Researcher: The target is the GpW protein from Caulobacterales, or possibly one domain of it, and the binder is a nanobody.

Target sequence: MTEAELNAGIDALTAAIASGELKVSYAGRTVEYRSIDELIRARDVLRGDLGRLSSNGVQRSRIIKTTVLM

Starting nanobody: QVQLVESGGGSVQAGGSLRLSCAASGSISSLDFVGWFRQAPGKEREGVAALIVREDDPYYADSVKGRFTVSLDNAKNTVYLQMNSLKPEDTALYYCAAVRRGGRGLLRPEGYDYWGQGTQVTVSA

Where is the site?

Modeller: It is a mostly helical surface, combining target T14 and I17 through G20 with I36, I40 and the charged R41, R43, D44 and R47. Nanobody numbering is sequential, and each candidate carries swaps made in the template, the best design so far. All structures and binding outcomes here are computed, not measured.

Researcher: What does G105A do? This CDR3 glycine grazes target I17 through G20, and I36.

Modeller: It is expected to reduce affinity sharply, and no reliable pose emerges. The loop may need glycine's small size or backbone freedom here.

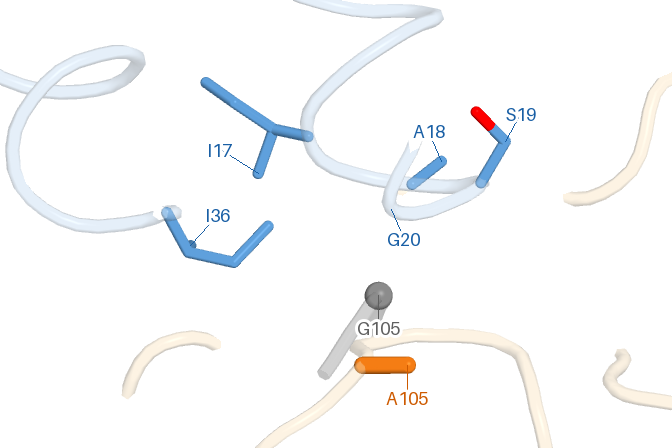
G105A overlaid on the template's pose near target I17 through G20 and I36, with the old side chain gray, the new orange and target residues blue. These views use one predicted model apiece and draw its polar contacts as dashes; the description keeps to bonds found in a majority of the models.

Researcher: And L106Q with L107F? Both CDR3 leucines form backbone hydrogen bonds to target A18. L106 also bonds to I17, and L107 rests against A18.

Modeller: Predicted binding is far weaker, with no trustworthy pose. Side chains may help position those backbone bonds, but the two effects can't be separated.

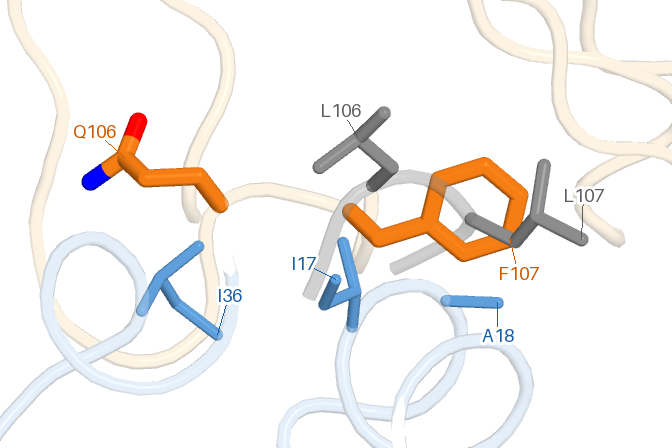
L106Q and L107F overlaid on the template's pose near target I17, A18 and I36.

Researcher: What about I52L with L107P? I52, in CDR2, lies against target I40, and L107 holds A18.

Modeller: That is a large predicted loss, and the placement is uncertain. Proline lacks a backbone NH and could disrupt the pairing with A18, though I52L may contribute.

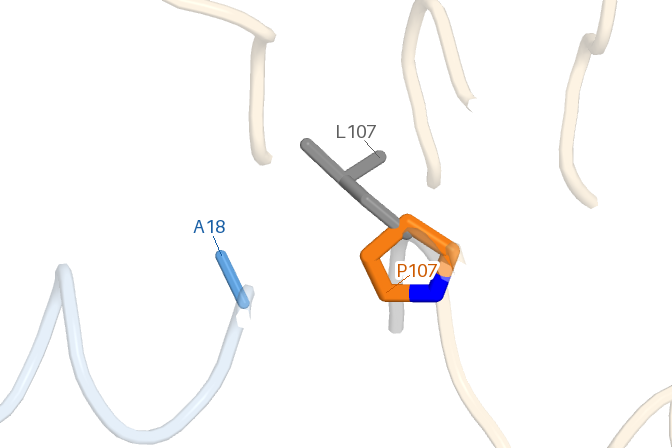
L107P overlaid on the template's pose beside target A18.

Researcher: Next is E55R with R108K. E55, in CDR2, sits near the similarly negative target D44, while R108, in CDR3, touches S19.

Modeller: The pair is predicted to boost binding greatly and becomes the template. R55 forms a salt bridge with D44 and leans on I40, despite the nearby positive target R43 and R47. K108 still touches S19. Turning repulsion into attraction is a plausible cause, although both swaps arrive together.

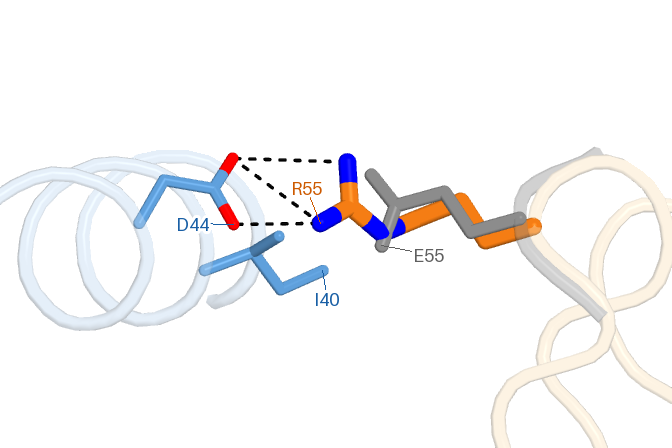
E55R with target I40 and D44.

Researcher: How does Y59L fare? This CDR2 tyrosine contacts target T14 and I17 and hydrogen-bonds to R43.

Modeller: It brings a large predicted gain and is carried forward. L59 gives up that bond and nestles against I17 and A18. Nanobody F33, in CDR1, now reaches target I36 and I40, and R55 is no longer close to R43 or R47, though nanobody D57 nears the negative D44. The smaller side chain probably lets the nonpolar surfaces fit more closely.

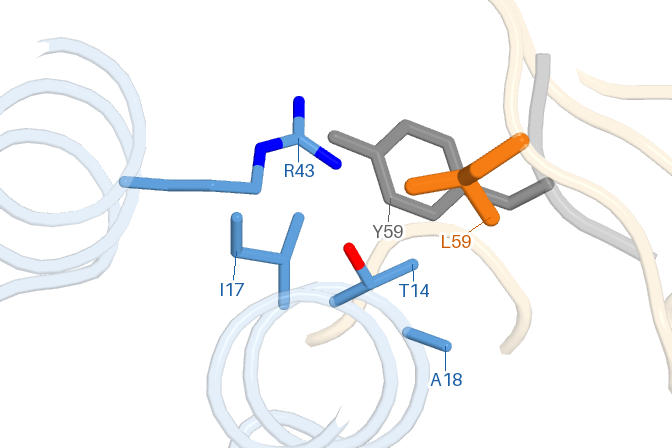
Y59L with target T14, I17, A18 and R43.

Researcher: Then L59I with G105I? L59 covers target I17 and A18, and G105 skims the same stretch.

Modeller: Affinity is expected to drop steeply, and the pose is unreliable. A branched side chain at 105 could crowd the loop, but L59I's share is unknown.

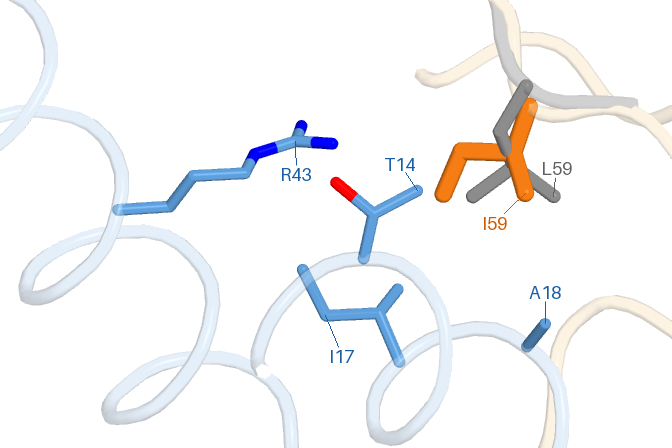
L59I with target T14, I17, A18 and R43.

Researcher: Consider R55H with G103W. R55 meets target I40 and D44, while G103, in CDR3, just brushes I36.

Modeller: Together they are predicted to diminish binding greatly. W103 contacts target I17, G20, L22, I36 and L39 and hydrogen-bonds to the I17 backbone. However, H55 loses the salt bridge and hardly reaches I40, and nanobody F33 loses I40 too. The new contacts apparently don't repay those losses, though either swap could be responsible.

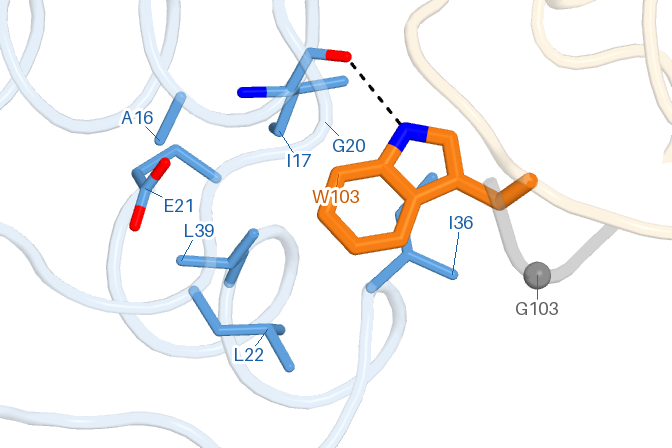
G103W with target I17, G20, L22, I36 and L39.

Researcher: What of I52Y with L59Q? I52 sits against target I40, and L59 against I17 and A18.

Modeller: The predicted loss is large, with no dependable pose. Tyrosine may be too bulky, or glutamine too polar for its nonpolar neighbours.

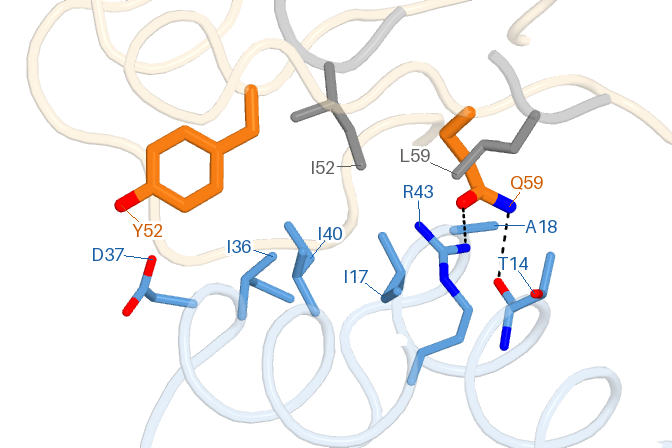
I52Y and L59Q with target residues including I17, A18 and I40.

Researcher: And L59D alone, replacing that leucine beside target I17 and A18?

Modeller: Predicted binding is much weaker, and no convincing complex forms. Burying a charge against nonpolar side chains is probably costly, since it must shed water.

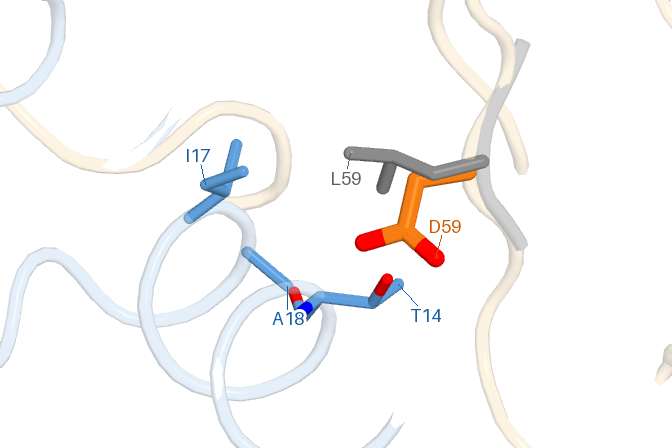
L59D overlaid on the template's pose near target T14, I17 and A18.

Researcher: What happens with G103D, where glycine only brushes target I36?

Modeller: Predicted binding is essentially unchanged, so the template stays. D103 also just brushes I36, suggesting room for a small charged side chain at this edge.

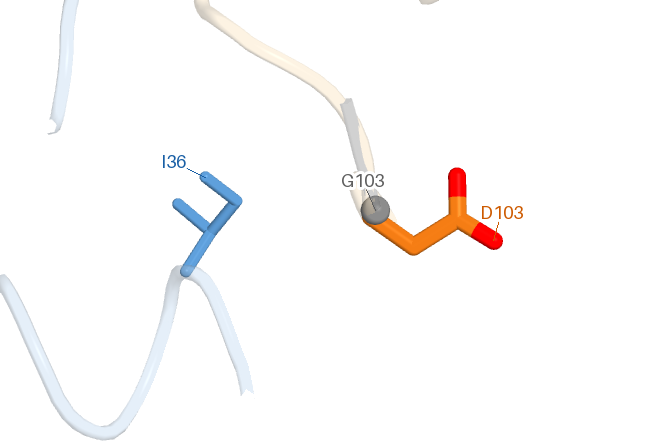
G103D beside target I36.

Researcher: How about R55K with L59M? R55 pairs with target D44 and touches I40, while L59 meets I17 and A18.

Modeller: Expected affinity stays level, and the swaps aren't adopted. K55 keeps both interactions, and M59 keeps leucine's contacts while adding target T14. Preserving a positive charge at 55 and a flexible nonpolar chain at 59 seems sufficient.

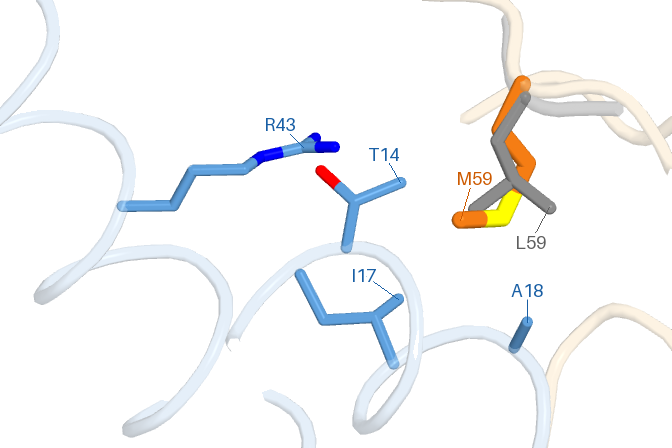
L59M with target T14, I17, A18 and R43.

Researcher: Now G105Q with L107W? G105 skims target I17 through G20 and I36, and L107 holds A18.

Modeller: They are expected to reduce affinity severely, leaving the pose unresolved. Both add bulk where the loop runs close to the target, so either might dislodge it.

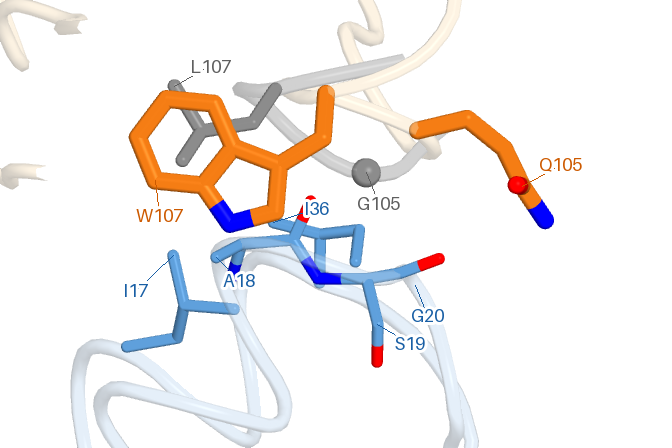
G105Q and L107W overlaid on the template's pose near target I17 through G20 and I36.

Researcher: What does L106F do? Besides its backbone bonds to target I17 and A18, L106 now rests against I17.

Modeller: This swap alone gives a large predicted loss, without a credible pose. Being nonpolar seems insufficient here, and a rigid ring may not fit where leucine does.

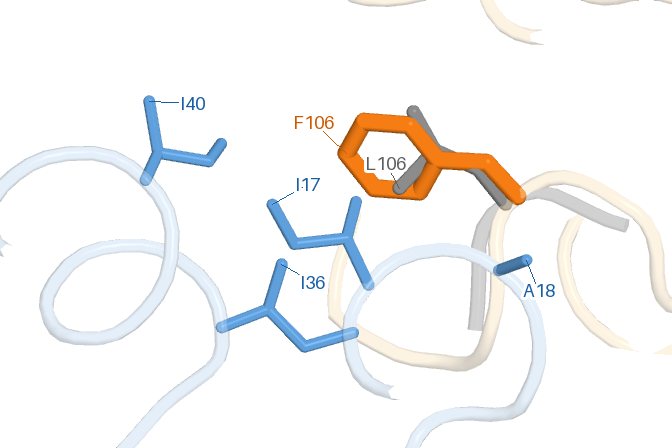
L106F with target I17, A18, I36 and I40.

Researcher: And K108R, which restores the original residue where lysine touches target S19?

Modeller: Predicted binding hardly moves, and K108 stays. Arginine touches S19 as well. This suggests that E55R supplied the earlier paired gain.

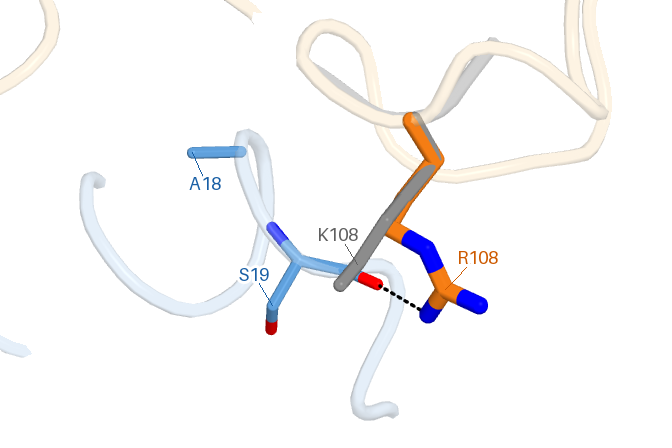
K108R with target A18 and S19.

Researcher: What about R104T with L107A? R104, in CDR3, has only a glancing contact with target I36, while L107 bonds to and covers A18.

Modeller: The pair is predicted to diminish binding sharply, with no settled pose. Alanine may leave too little side chain against A18, though R104 could also support the loop.

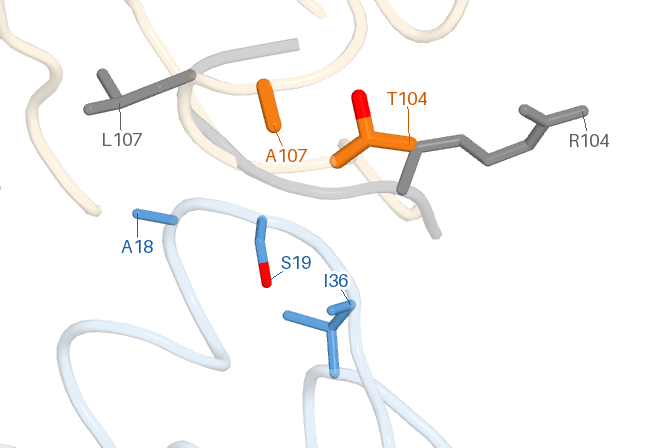
R104T and L107A overlaid on the template's pose near target A18, S19 and I36.

Researcher: And R104A with L107A, changing those same neighbours of target I36 and A18?

Modeller: Again predicted binding is far weaker and the pose uncertain. The shared L107A is a suspect, but both candidates also remove R104, so neither position is isolated.

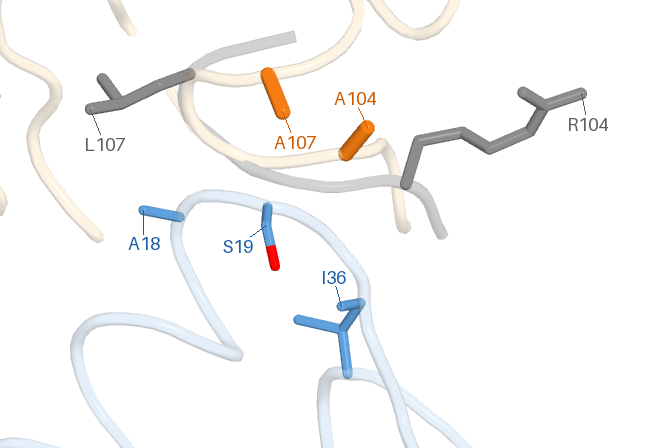
R104A and L107A overlaid on the template's pose near target A18, S19 and I36.

Researcher: How does G105A fare in the current template, where glycine still grazes target I17 through G20 and I36?

Modeller: It is a clear predicted loss, though milder than before, and is not kept. A105 presses against target S19 and L59 gains T14, but nanobody F33 loses I36. Even a methyl group seems to shift the fit.

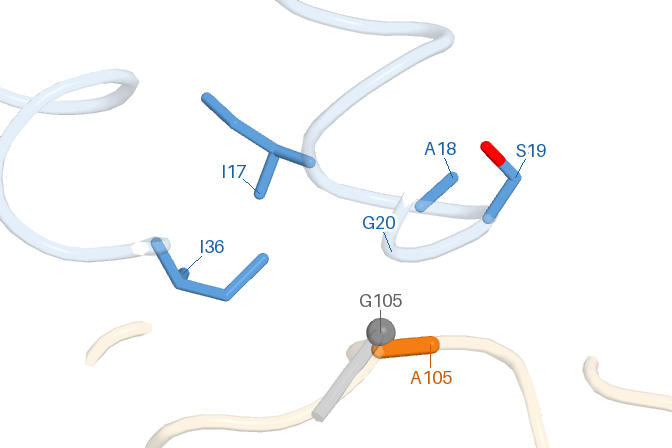
G105A with target I17 through G20 and I36.

Researcher: Which design is best overall?

Modeller: The one carrying E55R, Y59L and R108K. Its modelled interface is confident, and its predicted binding is far stronger than the starting nanobody's.

Final nanobody: QVQLVESGGGSVQAGGSLRLSCAASGSISSLDFVGWFRQAPGKEREGVAALIVRRDDPLYADSVKGRFTVSLDNAKNTVYLQMNSLKPEDTALYYCAAVRRGGRGLLKPEGYDYWGQGTQVTVSA

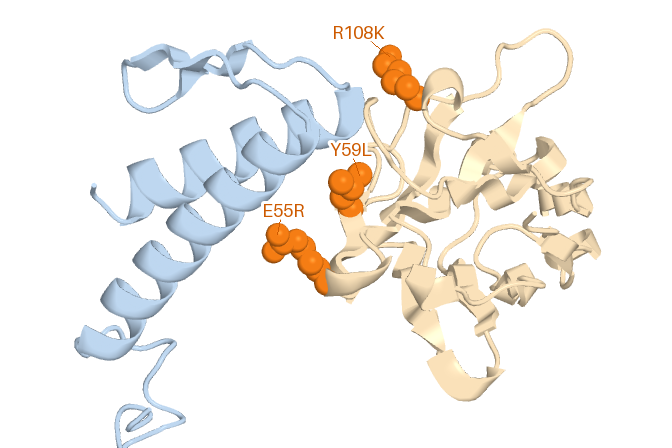
The final complex, with the target pale blue, the nanobody pale orange and side chains that differ from the start as orange spheres.

Researcher: So what does this target want from a binder?

Modeller: The predictions favor a close nonpolar fit with complementary charges beside it. Nanobody F33 and I52 cover target I40, with F33 also on I36. Position 59 suits leucine against I17 and A18, and probably methionine. Position 55 suits arginine, or apparently lysine, opposite target D44, while nanobody D57 forms salt bridges with R43 and R47.

In CDR3, the predictions favor glycine at 105 and leucines at 106 and 107, whose backbones bond to the target at I17 and A18. The case for L107, like that for I52 and R104, rests on paired swaps. Position 108 accepts lysine or arginine, and 103 tolerates aspartate.

They argue against a negative charge at 55 or 59, a side chain at 105, phenylalanine at 106, and added contacts that come at the expense of those with target I40 and D44.